The target is a bacterial Uma2 family endonuclease.

Target sequence: MEIKKSSLASQKSKRNYTYRDYLDLPDDRNRYEILEGELIMGPAPITIHQRISRKIEIQLAYFVEKHNLGEIFDAPFDVIFGETNVIQPDLLFISNENKKILTEKNIQGAPDLIIEILSPATAYYDLIEKKEIYEKFGVQEYWIVDPKRQWIEIYTLTDRKYQLFQRQEIKGKIHSKILAGFELSLENIFK

Starting binder: MTLEEAEREFGERVARAFRHFAQALELLERTPEYASPDTAEAMFQEKMERAFERFFRDLREARR

Predicted complex (target, then binder):
Amino acid sequence: MEIKKSSLASQKSKRNYTYRDYLDLPDDRNRYEILEGELIMGPAPITIHQRISRKIEIQLAYFVEKHNLGEIFDAPFDVIFGETNVIQPDLLFISNENKKILTEKNIQGAPDLIIEILSPATAYYDLIEKKEIYEKFGVQEYWIVDPKRQWIEIYTLTDRKYQLFQRQEIKGKIHSKILAGFELSLENIFK
Amino acid sequence: MTLEEAEREFGERVARAFRHFAQALELLERTPEYASPDTAEAMFQEKMERAFERFFRDLREARR
């Protein structure tokens, strides 16, 4: 099997990929994101990723709806931070105070809370590049969830910089800084 | 694009590449299952190659 090097070199040699370029991407089975102008392609999530995402979403959505705090969304759904940053977080929360960023087609701006669930293929981006982007654009709370080691780290913005707010493993309980009163048992999520 | 703009954008890309490399090395200490020295080096090399390619393209355009 032979890869067309000239096609790949042409893509890598573009100055920056933009949201306009994103709209012209092929309708194939791949998931595409743009991180600081670089086009990233990732595989579809696997079973454990799907299970954990659903378990978190159910509890988060119930709490948010019960208290009329805003809306929860899951992937695939485009978050446009700017022309060179188009990302599809696994889960996100938009508060009532921030609902202007929600349009008919996509989200244009920083959600209040983003959750990324690690996979081996994409962990580098979630832990380094996306974390930096979310910090830069003002995502107030960022959760990183590791299915393999069964931990959750929560970062929150203080003076425009992420600080580790909480880390729990296996049997711990976490709570959200911006969703006061919300609590999640890791044992129930990873079981 | 001007020469000054090309130099500024190149500097920004290089600075970002080094920052991401340092963060990848820290990741090796915390979550070694998701990072390796080979992966960190490969990502850094790719970012630097792309930064130079874009810089030389910009320089050629600035001479026009």

All structures and binding effects here are inferred by computation, and none has been measured.

As far as binding the target goes, M1I/K47L is predicted to be detrimental. In the starting binder, Lys47 forms a salt bridge with target Glu129, while Met1 has no steady contact. Leucine cannot supply that charge, a plausible cause, but the variant cannot be placed reliably on the target. The starting design remains the incumbent, the best so far.

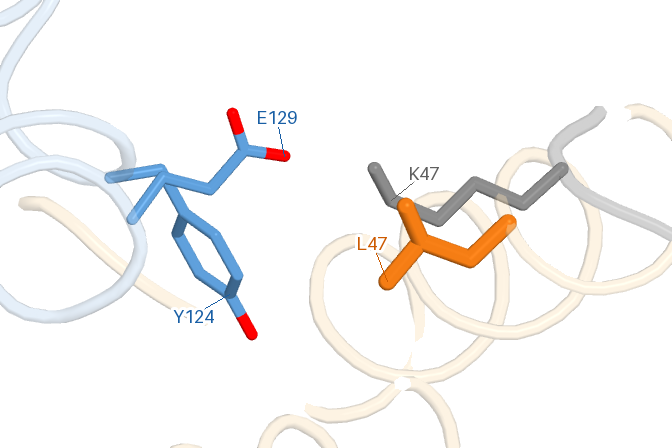
K47L is shown near target Tyr124 and Glu129, with the old side chain gray, the new one orange and target residues blue. Dashes in these pictures mark polar contacts in a single prediction; only those that persist from model to model count as bonds in the text.

The computed binding call for T31L/R57G is a gain. Binder loop residue Thr31 rests against target Trp151, and the larger, nonpolar leucine reaches Leu127 as well. Binder Arg57 only grazes target Arg15, so glycine gives up little. The added packing is the likelier cause, though neither change is tested alone. Both carry forward.

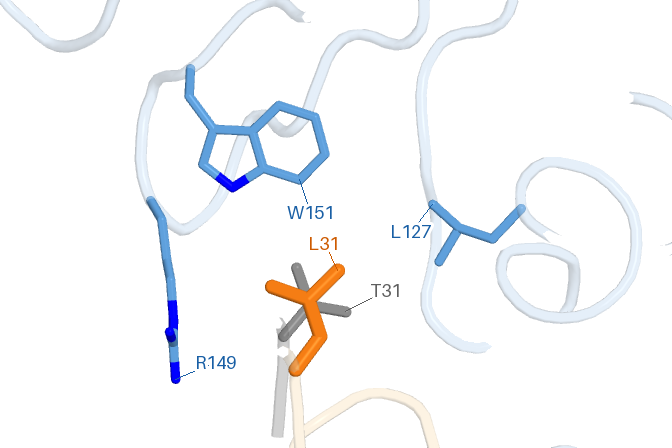
T31L is shown with target Leu127, Arg149 and Trp151.

After R54L, the binder is expected to gain affinity over the incumbent. On its second helix, Arg54 only brushes target Asn16, whereas leucine packs against Arg15 and Asn16. Leucine probably suits this spot because it can lie along an arginine's carbon chain without bringing a second positive charge. The change is kept.

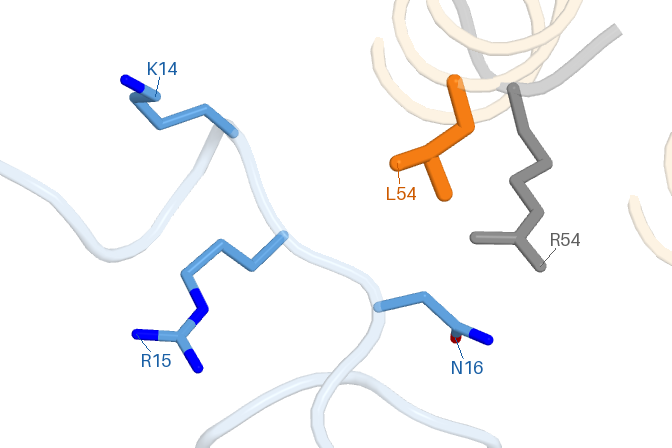
R54L is shown beside target Lys14, Arg15 and Asn16.

For predicted binding, R30V/L31Y is neutral. Binder Arg30 gives up a salt bridge to target Glu153 and a hydrogen bond to Tyr155. The new Tyr31 hydrogen-bonds to target Glu153 instead and packs more widely, reaching Leu118 and Asp146. These effects may cancel, and the incumbent stays.

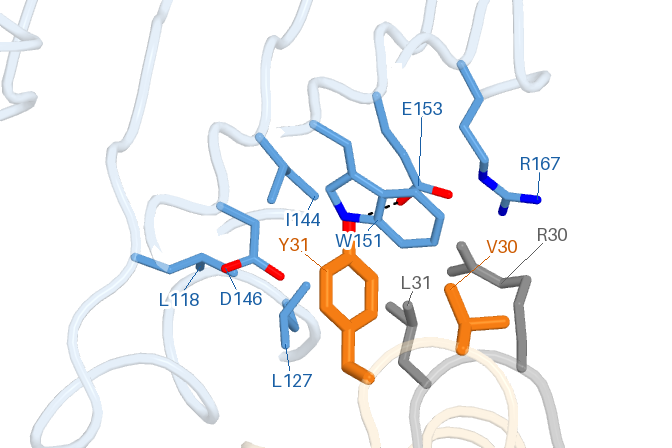
R30V/L31Y is shown among target Leu118, Leu127, Asp146, Trp151 and Glu153.

The modelled result for R19A/K47M is a large loss. Binder Arg19, on the first helix, pairs with target Glu132, and binder Lys47 with target Glu38 and Glu129. Neither uncharged replacement holds a steady contact. Salt bridges appear elsewhere but apparently cannot compensate, and the variant is dropped.

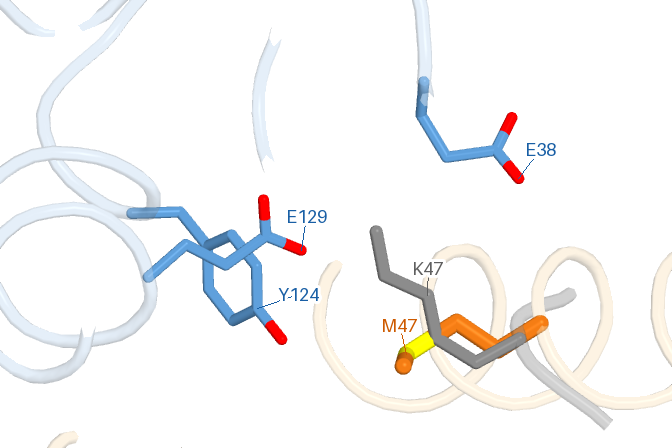
K47M is shown with target Glu38, Tyr124 and Glu129.

With Y34E, the binder is predicted to lose affinity relative to the incumbent. Its loop residue Tyr34 lies against target Leu118, Ala123 and Leu127 and hydrogen-bonds to Asp146. Glutamate retains only the Ala123 contact and pairs with target Arg149, and the binder shifts. A charge seems a poor substitute for a ring on this largely nonpolar patch, so tyrosine stays.

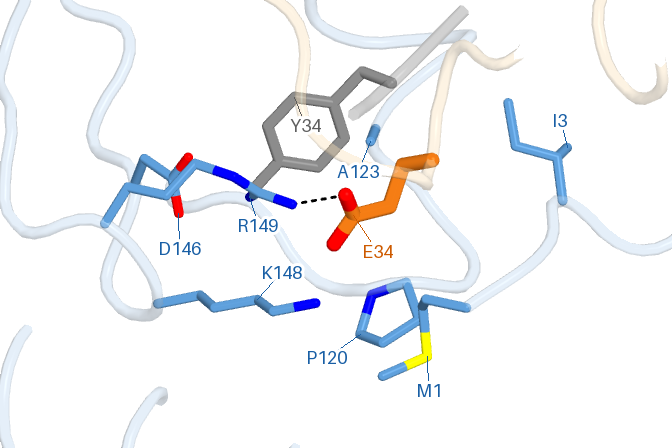
Y34E is shown near target Pro120, Ala123, Asp146 and Arg149.

As far as computed binding goes, E29R/Y34W is beneficial. Binder position 29 makes no lasting contact with either side chain. Trp34 preserves the hydrogen bond to target Asp146 and spreads onto Ser119 and Pro120, though it leaves Leu127 in this model. The broader ring plausibly explains the gain, but it is not isolated. Both changes join the incumbent.

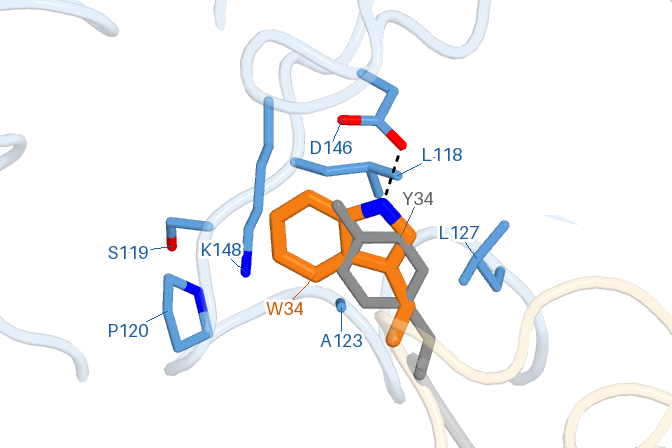
Y34W is shown against target Leu118, Ser119, Pro120, Ala123 and Asp146.

The predicted binding call for R19L/R30H is a loss. Binder Leu19 merely skims target Glu132, and binder His30 hydrogen-bonds to target Glu153, where each arginine makes a salt bridge. Losing either charge pair could be responsible, and both arginines are retained.

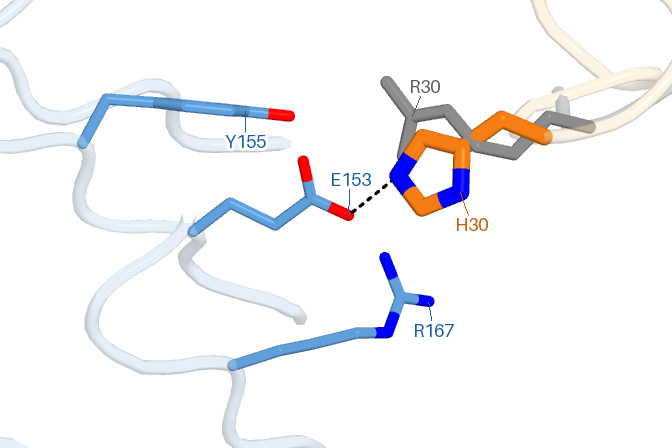
R30H is shown with target Glu153, Tyr155 and Arg167.

After D58Y/R60E, modelled affinity rises above the incumbent's. On the binder's second helix, Tyr58 forfeits the aspartate's salt bridge to target Arg15, while Glu60 forms one with target Lys14 from a previously idle position. Binder Glu9 also gains a hydrogen bond to target Asn16, and binder Arg13 engages target Glu36 and Glu38. The benefit may come from this wider rearrangement. Both changes carry forward.

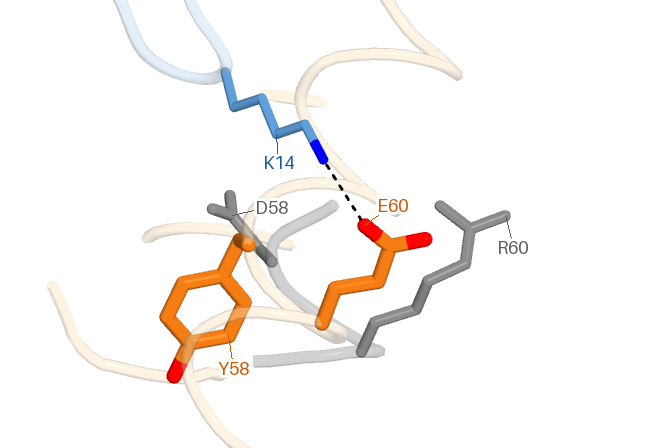
D58Y/R60E is shown with target Lys14, the old binder overlaid on the new pose.

For binding, R19K/W34V is predicted to be strongly detrimental. Binder Lys19 keeps the salt bridge to target Glu132 but not the packing. Binder Val34 touches only target Arg149, abandoning the tryptophan's whole patch and its hydrogen bond to Asp146. The missing ring probably matters more, although the pair cannot establish that. Neither change is kept.

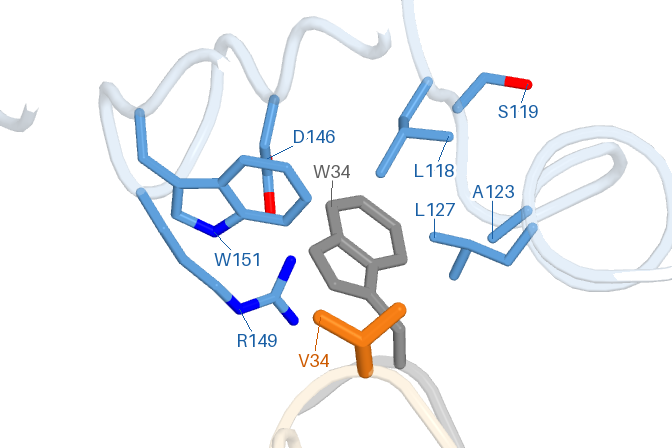
W34V is shown among target Leu118, Ala123, Leu127, Asp146 and Arg149.

The computed call for Q23I/T39L is no change in binding. Binder Ile23 sits against target Ile128 just as glutamine does, and binder Leu39 makes fuller contact with target Tyr124 than threonine. The extra nonpolar surface brings no evident benefit, so the incumbent stands.

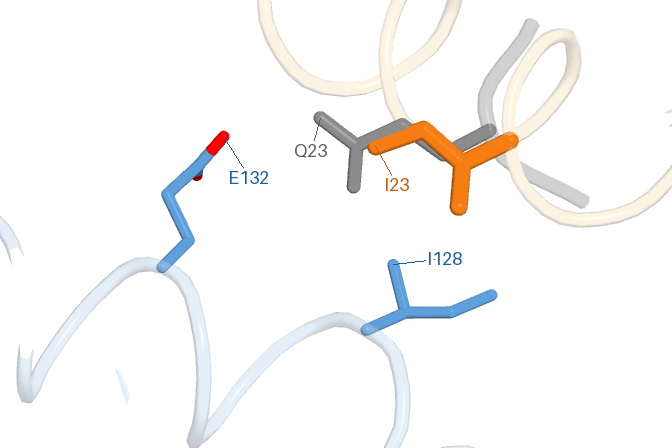
Q23I is shown beside target Ile128 and Glu132.

After F18E, the binder is expected to match the incumbent's affinity. Neither side chain at this first-helix position steadily contacts the target, which may explain why so drastic a swap has little effect. It is not adopted.

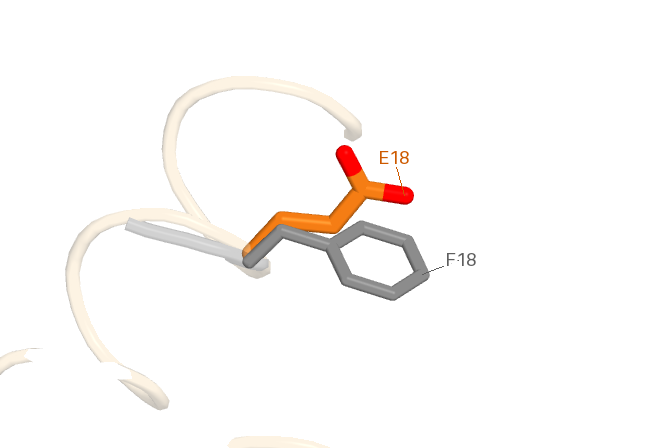
F18E is shown with no target residue close enough to draw.

In terms of modelled binding, F52S/R64A is neutral. Binder position 52, on the second helix, and position 64, at the chain's end, lack stable target contacts before and after. The incumbent is unchanged.

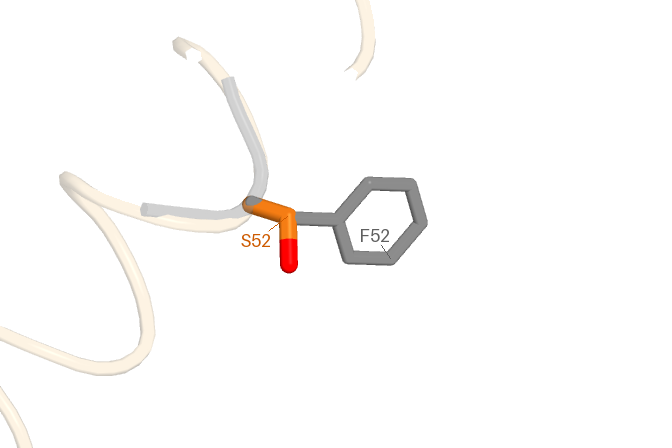
F52S is shown without target residues, as none lies nearby.

The predicted call for A35V is no change in binding. In the binder's loop, valine just reaches target Leu127, while neighboring Trp34 leaves that residue and picks up target Lys148. This looks like an even exchange, and alanine stays.

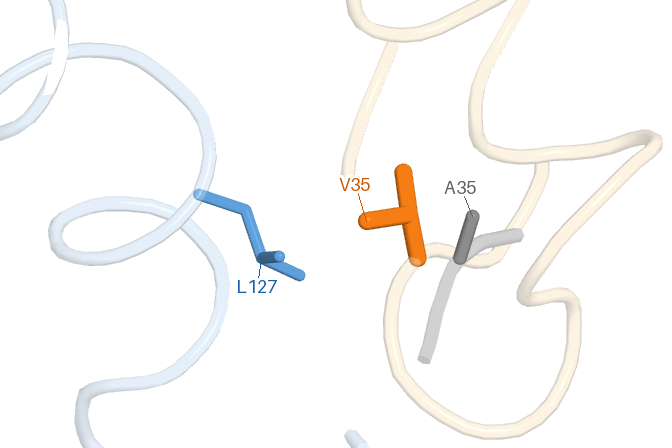
A35V is shown next to target Leu127.

With R19E/K47Q, computed affinity falls far below the incumbent's. Binder Glu19 puts a negative charge beside target Glu132, turning attraction into likely repulsion. Binder Gln47 offers target Glu129 a hydrogen bond in place of a salt bridge and no longer packs against Tyr124. These acidic target residues again appear to need positive partners, and the variant is discarded.

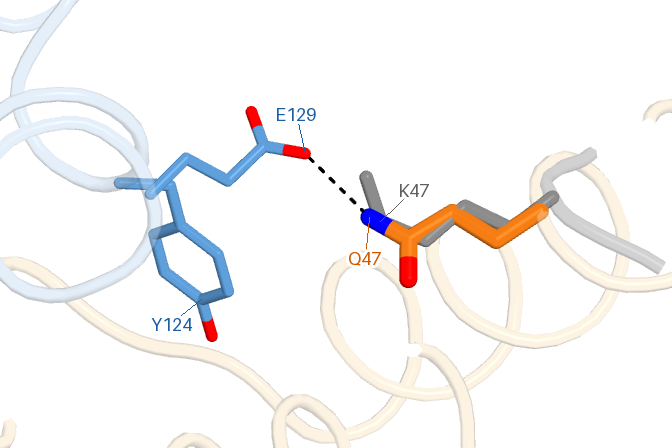
K47Q is shown with target Tyr124 and Glu129.

As far as predicted binding goes, A22G is neutral. This position on the binder's first helix has no persistent target contact as either residue. Glycine generally makes helices less stable, but no binding penalty is evident here. The incumbent holds.

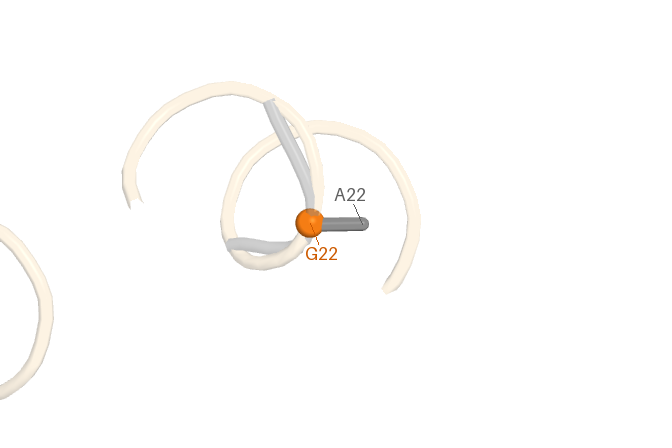
A22G is shown with no target residue within drawing range.

The modelled binding call for Q23I/E53N is a loss. Binder position 23 still meets target Ile128, and binder position 53 moves its glancing contact from target Lys12 to Ser13 and Lys14. Elsewhere, binder Arg13 loses its salt bridge to target Glu38, and binder Arg19 its packing against target Glu132. The cost may therefore be indirect, since the changed residues explain little themselves. The variant is set aside.

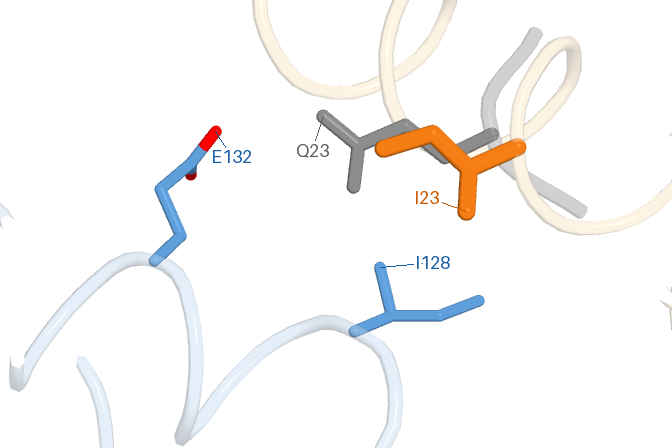
Q23I is shown in this variant with target Ile128 and Glu132.

After T39L/Q45R, the binder is predicted to be on a par with the incumbent. Its Leu39 again settles against target Tyr124, and its position 45 stays out of steady contact. Binder Glu9 gains a salt bridge to target Arg15 while binder Arg13 loses contacts with target Glu36 and Glu38, perhaps balancing out. Neither change is taken up.

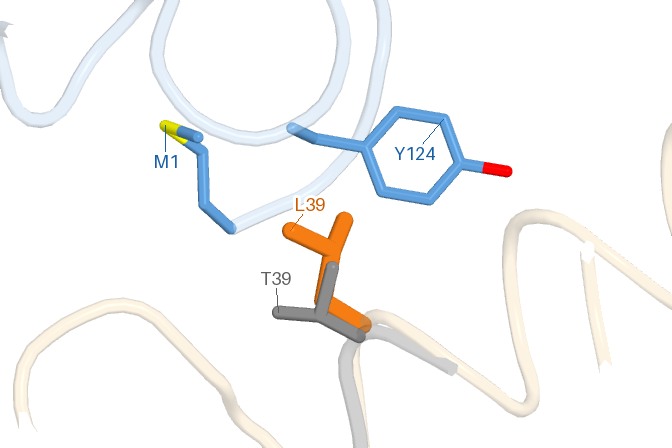
T39L is shown near target Met1 and Tyr124.

The best design overall carries E29R/T31L/Y34W/R54L/R57G/D58Y/R60E. It is predicted to bind far better than the starting design, and its interface is modelled with confidence.

Final binder: MTLEEAEREFGERVARAFRHFAQALELLRRLPEWASPDTAEAMFQEKMERAFELFFGYLEEARR

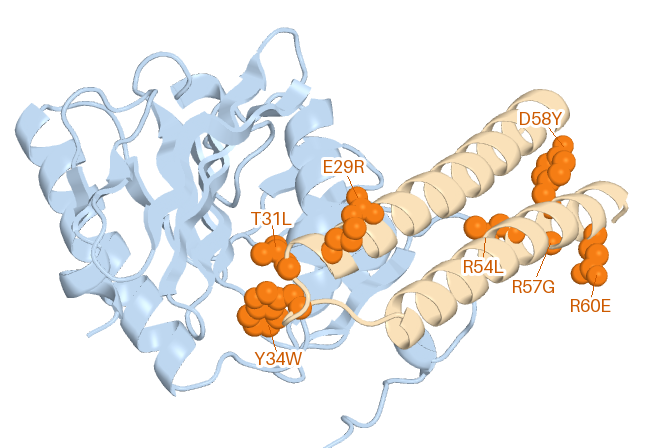
The final complex is shown with the target pale blue, the binder pale orange and the side chains that differ from the start as orange spheres.

Against this target, the predictions favor a binder loop with substantial nonpolar side chains. Position 34 does best with a large aromatic that covers the target's Leu118 and Ala123 patch and hydrogen-bonds to Asp146, while leucine at binder position 31 fits against target Leu127 and Trp151. On the second helix, leucine is preferred to arginine at position 54, beside target Arg15, the only gain traced to a single change.

They also favor complementary charges: binder Arg19 facing target Glu132, and binder Lys47 facing target Glu129. Every variant that alters either fares worse, although always alongside another change. Binder Arg13, Arg30 and Glu60 pair with target Glu38, Glu153 and Lys14 respectively, with less evidence for their individual worth. Binder His20, Leu27 and Met43 pack along the target's helix, but their preferences are untested.

The changes to avoid are small or acidic residues at binder position 34 and removal or reversal of the positive charges at 19 and 47. Extra nonpolar bulk at 23, 35 or 39 brings no predicted gain in the variants tried, nor do changes confined to positions that lack target contacts.